Side-chain swaps in a minibinder against a CDGSH iron-binding domain

The target is a bacterial iron-binding zinc finger CDGSH type domain-containing protein.

Target sequence: MATPKTPATVPFPMELKKGETRYWCACGRSASQPFCDGSHKGTGFTPLAYTADRDRIVFFCGCKHSGSAPVCDGSHVKIMGRN

Starting binder sequence: PSLRKKAVNLYLRFVKMMQNMVKEVKNSKKLSDKAIEEALNLYMKTELKMFKAIMKLFERDLSEISDKEIEKVMNFMRKIHKKFIKKIKKILNQ

Computed backbone of the complex, before any changes:
């Protein structure tokens, strides 16, 4: 699996209503971050669906290195600090 | 804007401000390697505290989150950002 691009070093907060689905860009190449626009084709990455089970704010991973993708786990902090 | 939107915007603003200072620290020709390391560690600890607080708040159902709880997290973020600014200025003035 190719290494994803890191389009941002902060999460993307999105308010979602229960039942809303978004397709998260795993490869980092999308022009519509954090969501898929088809740029993943040929990279070995597949968009990851997230469906909200309640009205909430989701902090979508922007660095693309989250261990809990598509939701941010704080990995962006370490990436910003090292780079 | 709603209080929850204000809280999210406050978090993003503080993170962007801290990241800009980190970029300046990384590129400084005046700071020792030790001072740069101290500044980076301070940034990582501070932002992680902010992120954990706001993420734990908003992973809950929005109907169950009171304005008082949102304000408490906002005040927490303001407090630790203020501490970050004081500490980073001491590192930068050595």
């Amino acid at each position: 699996m190719a290494t994803p691009k890191t389009p941002a070093t902060v999460p993307f907060p999105m308010e979602l209503k229960k039942g809303e689905t978004r397709y998260w860009c795993a490869c980092g190449r999308s022009a519509s971050q954090p969501f898929c626009d088809g740029s993943h084709k040929g990279t070995g990455f597949t968009p990851l669906a997230y469906t909200a089970d309640r009205d909430r704010i989701v902090f979508f991973c922007g660095c693309k290195h989250s261990g809990s993708a598509p939701v941010c786990d704080g990995s962006h902090v370490k990436i910003m600090g090292r780079n | 804007p709603s209080l929850r939107k204000k809280a999210v915007n406050l978090y993003l603003r503080f993170v962007k401000m801290m990241q800009n200072m980190v970029k300046e620290v990384k590129n400084s020709k005046k700071l020792s390697d030790k001072a740069i390391e101290e500044a980076l560690n301070l940034y990582m600890k501070t932002e992680l505290k902010m992120f954990k607080a706001i993420m734990k708040l908003f992973e809950r159902d929005l109907s169950e989150i009171s304005d008082k709880e949102i304000e408490k997290v906002m005040n927490f973020m303001r407090k630790i950002h203020k501490k970050f600014i004081k500490k980073i200025k001491k590192i930068l003035n050595q």

All structures and binding changes here are computed predictions, not laboratory measurements.

The first variant puts arginine in place of the binder's Lys23 and asparagine in place of Phe51. Our model suggests that the pair greatly enhances recognition of the target. Position 23 rests on target Met80 either way. Phe51 lies against target Pro11, Phe59, Cys72, Asp73, Gly74 and His76, a patch that Asn51 only grazes, while binder Tyr11, Leu40 and Tyr43 gain contacts with target Phe59, Asn83 and Val77, respectively. Removing the ring may let the helices settle better, though neither swap is tested alone. This becomes the parent sequence.

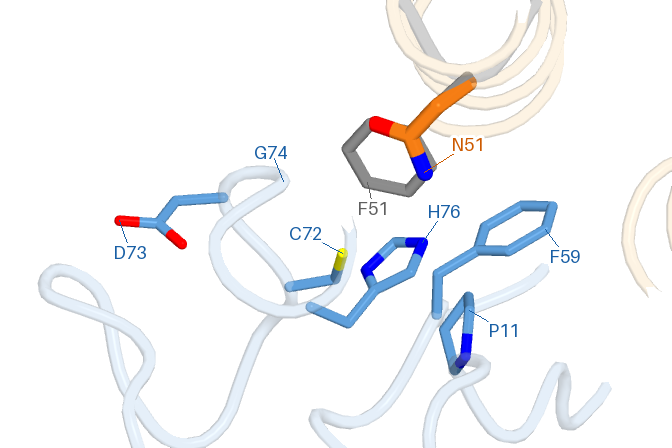
Asparagine (orange) in place of Phe51 (gray), with target Pro11, Phe59, Cys72 and His76 among the residues in blue. The close-ups each come from a single predicted structure, whose polar contacts are dashed; the text follows the consensus of the predictions, so the two can differ.

The variant with glutamate in place of Arg23, methionine in place of Leu40 and serine in place of Leu48 shows sharply reduced predicted binding. Glu23 still meets target Met80, Met40 shifts from target Asn83 to Gly81, and the small Ser48 nearly loses target Val77. Binder Lys26 also gives up hydrogen bonds to the target backbone at Met80 and Arg82, suggesting a looser hold on this helix.

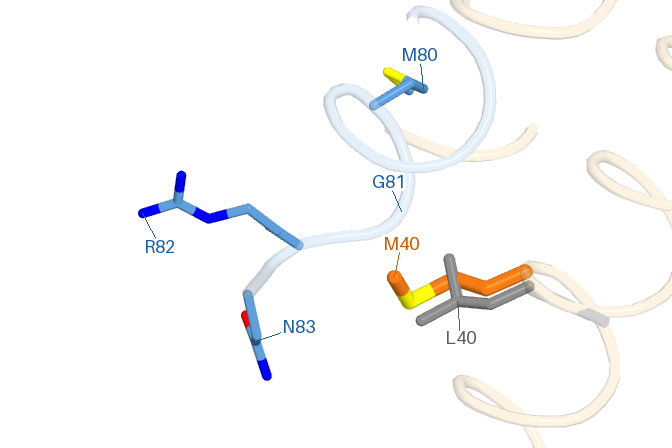
Methionine in place of Leu40, beside target Met80, Gly81, Arg82 and Asn83.

Here is the call for glutamate in place of Met44, proline in place of Ala53 and glutamine in place of Met55: predicted binding is flat. Glu44 forms salt bridges with target Lys78 and Arg82, Gln55 hydrogen-bonds to the backbone of target Cys72, and Pro53 has no lasting target contact. Losses elsewhere, including the bond from binder Lys26 to target Arg82, may offset the gains. The parent sequence stays.

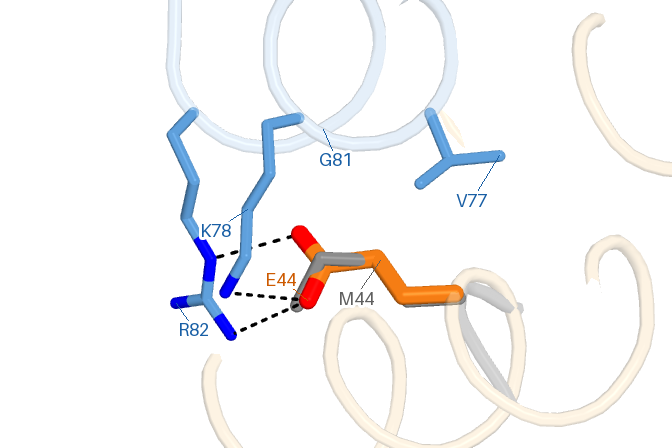
Glutamate in place of Met44, with target Val77, Lys78, Gly81 and Arg82.

Glycine in place of Arg4, lysine in place of Val8, phenylalanine in place of Ile54 and aspartate in place of Leu62 are predicted to render the binder far less potent than the parent sequence. It cannot be placed reliably, so its new contacts are unknown. In the parent, Arg4 pairs with target Glu15 and Leu62 nestles against target Glu15, Asp55, Arg56 and Ile57. An aspartate near those two acids is one plausible problem.

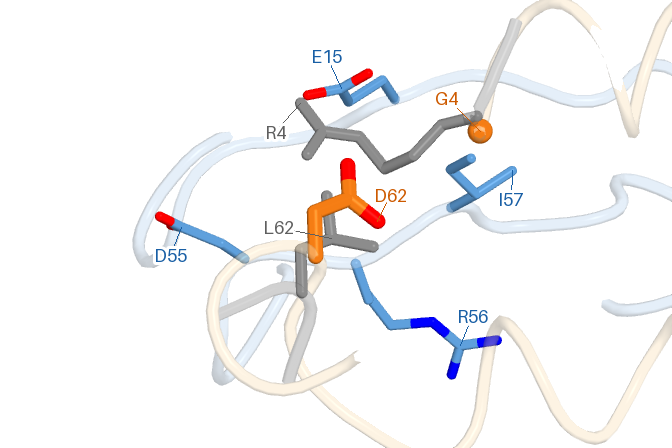
Aspartate in place of Leu62 and glycine in place of Arg4, laid onto the parent's pose near target Glu15, Asp55, Arg56 and Ile57.

Our model suggests that glutamate in place of Met44 with glutamine in place of Met55 leaves recognition about the same. The salt bridges to target Lys78 and Arg82 and the bond to target Cys72 return, while binder Leu12, Lys26 and Leu40 again lose contacts with target Val10, Arg82 and Asn83. The earlier proline therefore does not seem to have hidden a benefit.

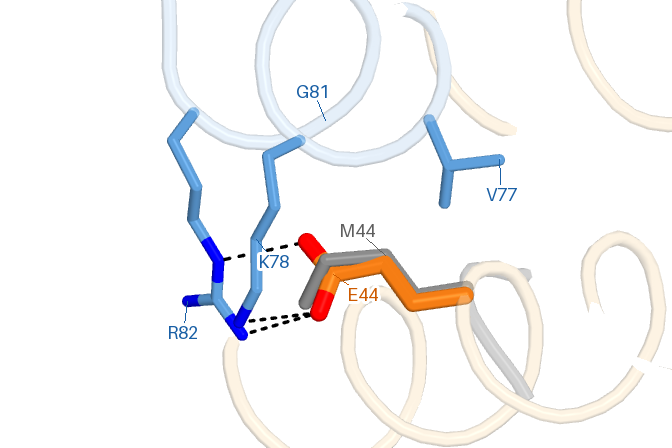
Glutamate in place of Met44, near target Val77, Lys78 and Arg82.

The variant with serine in place of Arg4, glutamate in place of Met44 and glutamine in place of Met55 shows essentially unchanged predicted binding. Ser4 drops the salt bridge to target Glu15 and only brushes target Ile57, while Glu44 bridges to target Arg82 alone. Since only the serine differs from the previous variant, the Arg4 salt bridge looks dispensable. None of these swaps is kept.

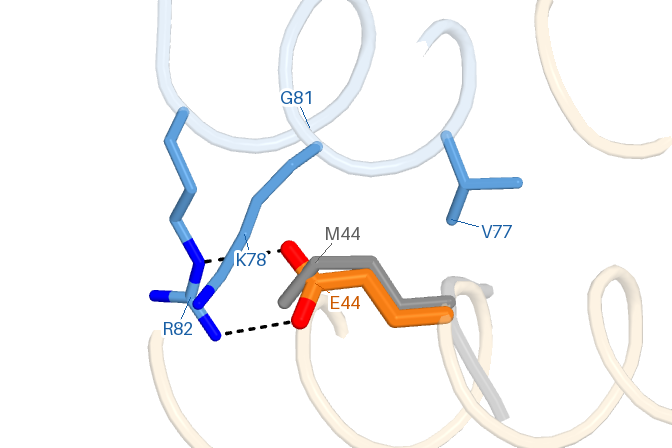
Target Val77, Lys78, Gly81 and Arg82 around glutamate in place of the binder's Met44.

For isoleucine in place of Leu40, aspartate in place of Glu47 and glutamine in place of Met55, the call is that predicted binding is up. Ile40 sits on target Gly81 instead of Asn83. Asp47 keeps the hydrogen bond to target His76 and now also lies against it, so the shorter acid may fit more snugly. Gln55 stays on target Phe59, and its amide gives the target's Cys72 backbone a hydrogen bond that methionine lacks. That swap brought no gain in earlier combinations, so its companions probably matter. All three enter the parent sequence.

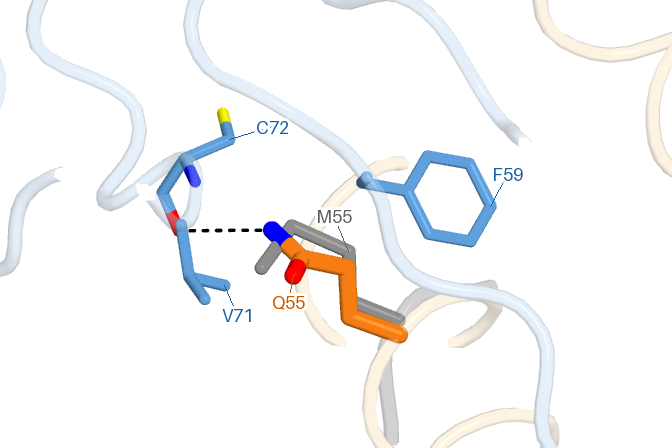
Glutamine in place of Met55, with target Phe59, Val71 and Cys72.

Threonine in place of both Val8 and Leu12, with phenylalanine in place of Leu48, is expected to make the binder less potent. Thr8 keeps valine's contacts, but Thr12 loses target Val10 and hardly reaches Pro13, and Phe48 loses target Val77. Thinner nonpolar packing plausibly outweighs a new hydrogen bond from binder Tyr11 to target His76.

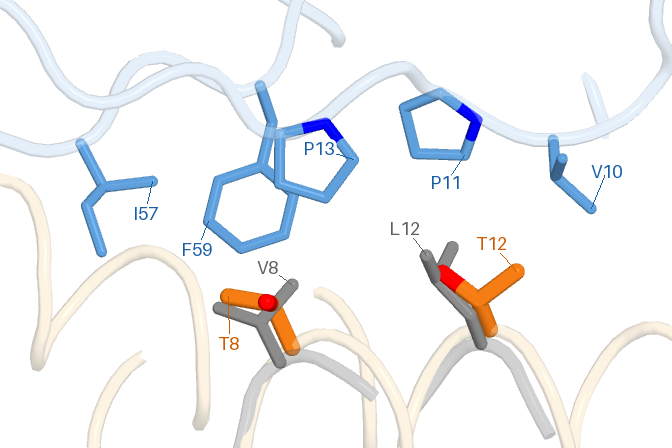
Threonines in place of Val8 and Leu12, with target Val10, Pro13 and Ile57.

Our model suggests that tyrosine in place of Lys26, threonine in place of Ile40 and tyrosine in place of Asn51 severely hinder recognition. Lys26 had hydrogen-bonded to the target backbone at Met80 and Gly81, near a helix end, where exposed carbonyls typically welcome an amine. Neither Tyr26 nor Thr40 holds a stable contact. Tyr51 covers target Pro11, Phe59, Cys72 and Asp73 and bonds to the Cys72 backbone, while binder Gln55 loses its own bond there. Once more, a ring at 51 makes more contacts yet belongs to the poorer design.

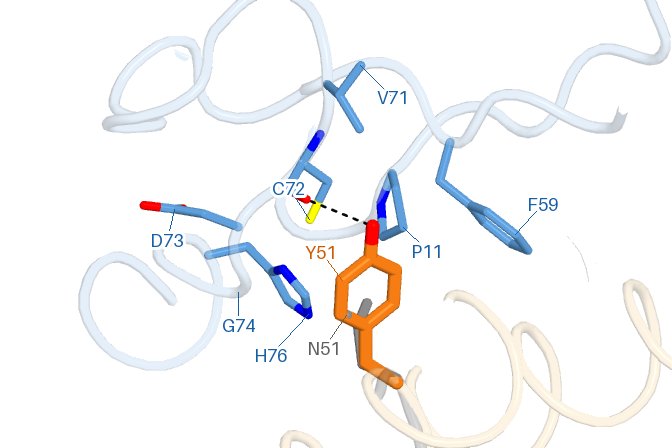
Tyrosine in place of Asn51, among target Pro11, Phe59, Cys72, Asp73 and His76.

The variant with glutamate in place of Gln19, arginine in place of Lys26, phenylalanine in place of Leu48 and valine in place of Arg60 shows greatly reduced predicted binding. No trustworthy arrangement of the complex emerges. In the parent, Gln19 hydrogen-bonds to both the side chain and the backbone of target Thr9. Glutamate lacks the amide's donor group and could upset that pairing, but the blame cannot be assigned to one swap.

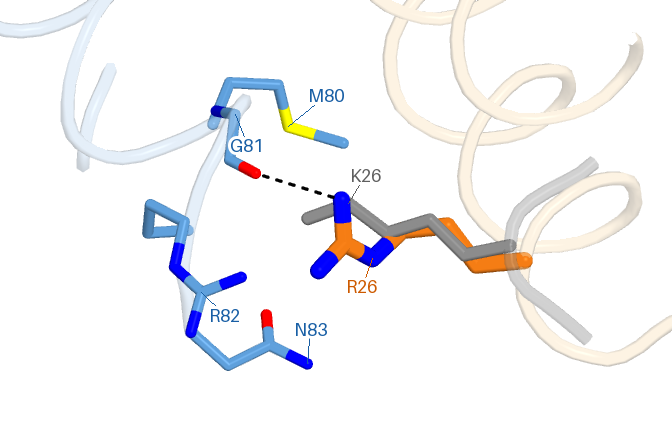
Arginine in place of Lys26, with target Met80, Gly81, Arg82 and Asn83.

Here is the call for glutamate in place of Arg23, methionine in place of Ile54 and leucine in place of Phe58: predicted binding is far down. All three keep their packing partners, but Leu58 lacks the backbone-to-backbone hydrogen bond with target Ile57. The phenyl ring may help position the binder's main chain for that bond. Glu23 appears in a second large loss, for reasons its contacts do not reveal.

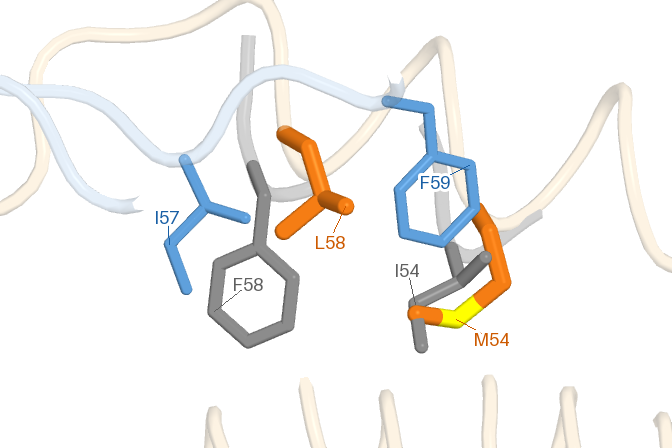
Leucine in place of Phe58 and methionine in place of Ile54, beside target Ile57 and Phe59.

Isoleucine in place of Val8, leucine in place of Glu59, isoleucine in place of Arg60 and glutamate in place of Asp61 may, by prediction, render the binder much less potent. Positions 8 and 59 keep their contacts, and 60 remains marginal. Glu61, however, trades contact with target Arg54 for a spot near the like-charged target Asp55, and binder Phe58 loses its backbone bond to target Ile57. Repulsion may be displacing the binder's loop.

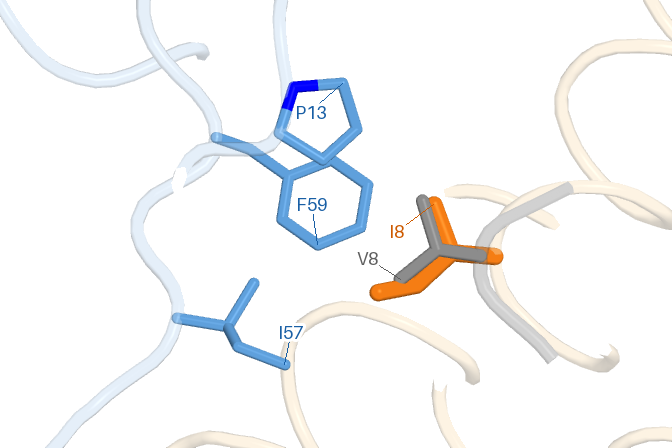
Isoleucine in place of Val8, with target Pro13, Ile57 and Phe59.

Our model suggests that arginine in place of Val8 and valine in place of Ile54 have little effect on recognition. Arg8 still lies on target Pro13 and Ile57 and adds a salt bridge to Glu15, while Val54 still reaches target Phe59. Pairing with target Glu15 again seems to count for little, and the parent sequence stands.

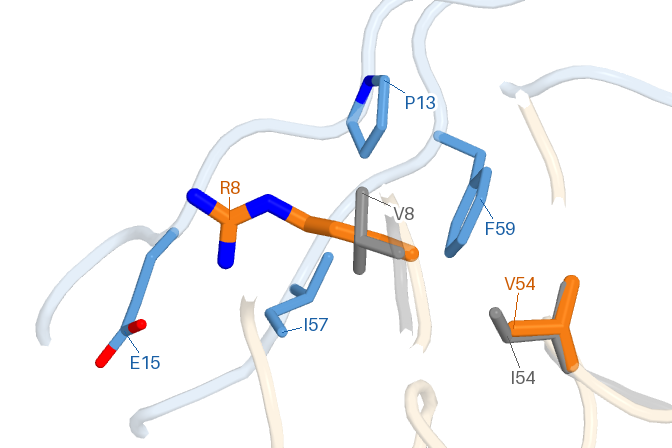
Arginine in place of Val8 and valine in place of Ile54, with target Pro13, Glu15, Ile57 and Phe59.

The variant with arginine in place of both Lys6 and Lys16, glutamate in place of Met44 and lysine in place of Asp67 shows improved predicted binding. Glu44 keeps target Val77 and pairs with target Lys78 and Arg82, and binder Ile40 and Asn41 also engage that arginine. Positions 6 and 67 make no persistent target contact, and Arg16 eases off target Val10. Glu44 is the most visible explanation, but its earlier combinations were neutral, so the changed parent or the other swaps may contribute. All four join the parent sequence.

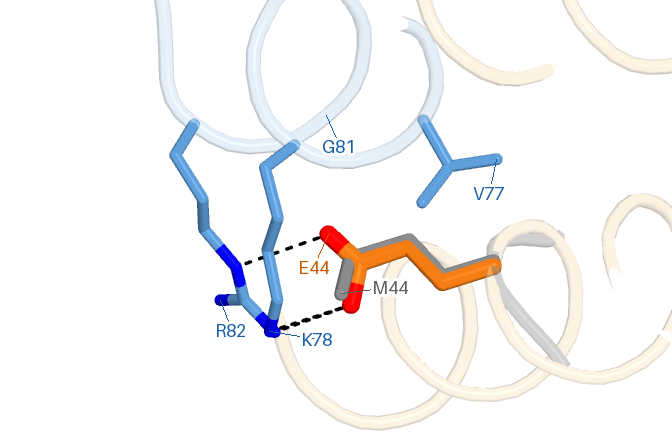
Glutamate in place of Met44, shown with target Val77, Lys78, Gly81 and Arg82.

For glutamine in place of Phe58 and valine in place of Arg60, the call is that predicted binding is steeply down. Gln58 finds hydrogen bonds to target Arg56 and Phe59 but loses both the packing and the backbone bond with target Ile57. Binder Glu59 loses its bond to target Arg54, and Val60 stays peripheral. The new polar contacts apparently cannot replace the aromatic anchor.

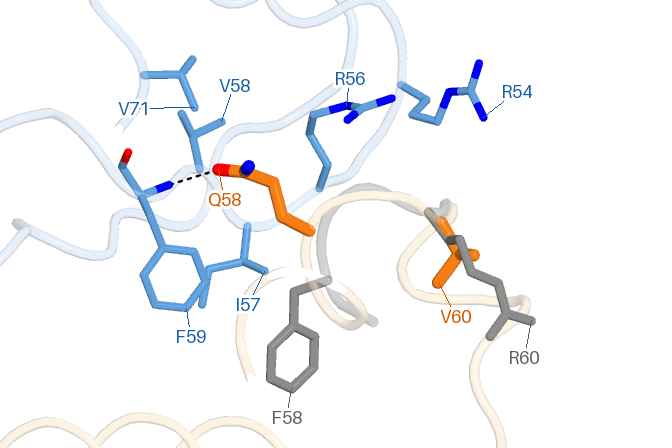
Glutamine in place of Phe58 and valine in place of Arg60, near target Arg54, Arg56, Ile57 and Phe59.

Serine in place of Arg16, tryptophan in place of Tyr43 and asparagine in place of Glu59 are predicted to leave the binder far less potent. Ser16 loses touch with the target, Trp43 keeps target Val77 and Met80, and Asn59 adds a bond to target Arg56. The cost may be indirect: binder Ile40 leaves target Gly81 and Arg82, binder Leu12 leaves target Val10, and binder Asp61 approaches the acidic target Asp55.

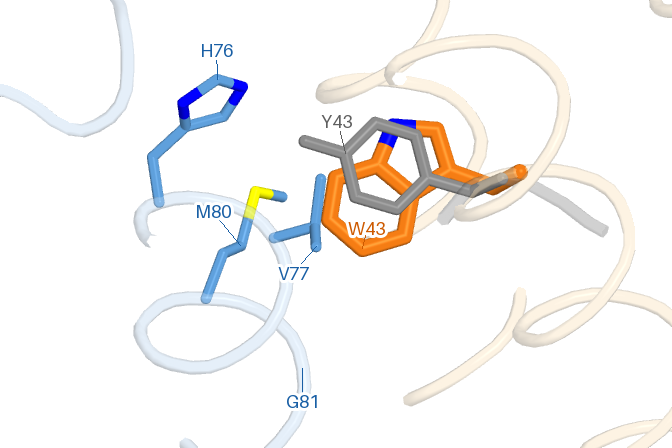
Tryptophan in place of Tyr43, with target His76, Val77, Met80 and Gly81.

The best design is the last parent sequence, carrying Arg6, Arg16, Arg23, Ile40, Glu44, Asp47, Asn51, Gln55 and Lys67. Its interface is confidently modelled, and its predicted binding is far better than the start's.

Final binder sequence: PSLRKRAVNLYLRFVRMMQNMVREVKNSKKLSDKAIEEAINLYEKTDLKMNKAIQKLFERDLSEISKKEIEKVMNFMRKIHKKFIKKIKKILNQ

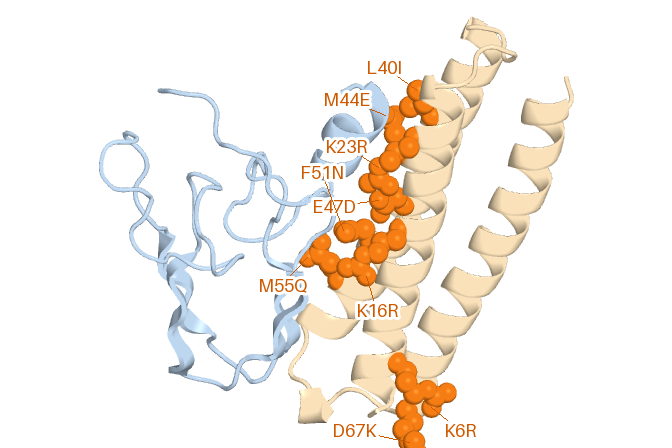
The final complex, with the target pale blue, the binder pale orange and side chains that differ from the start as orange spheres.

Because the swaps come in groups, the preferences at each position are inferences. Along the target's strands and nearby loops, the predictions favor nonpolar packing supported by backbone hydrogen bonds: binder Phe58 on target Ile57 and Phe59, binder Leu62 on target Asp55 to Ile57, and binder Leu12 on target Val10 and Pro13. They favor amides at binder position 19, facing target Thr9, and at 51 and 55, near target Cys72. Along the target's helix, they favor lysine at binder position 26 for the backbone, aliphatic side chains at 40 and 48, a short acid at 47 for target His76, and glutamate at 44 for target Lys78 and Arg82.

The predictions give little reward for salt bridges to target Glu15. They disfavor binders with a ring at 48 or 51, glutamate at 23, a replacement for Lys26 or Phe58, or loop acids that crowd target Asp55.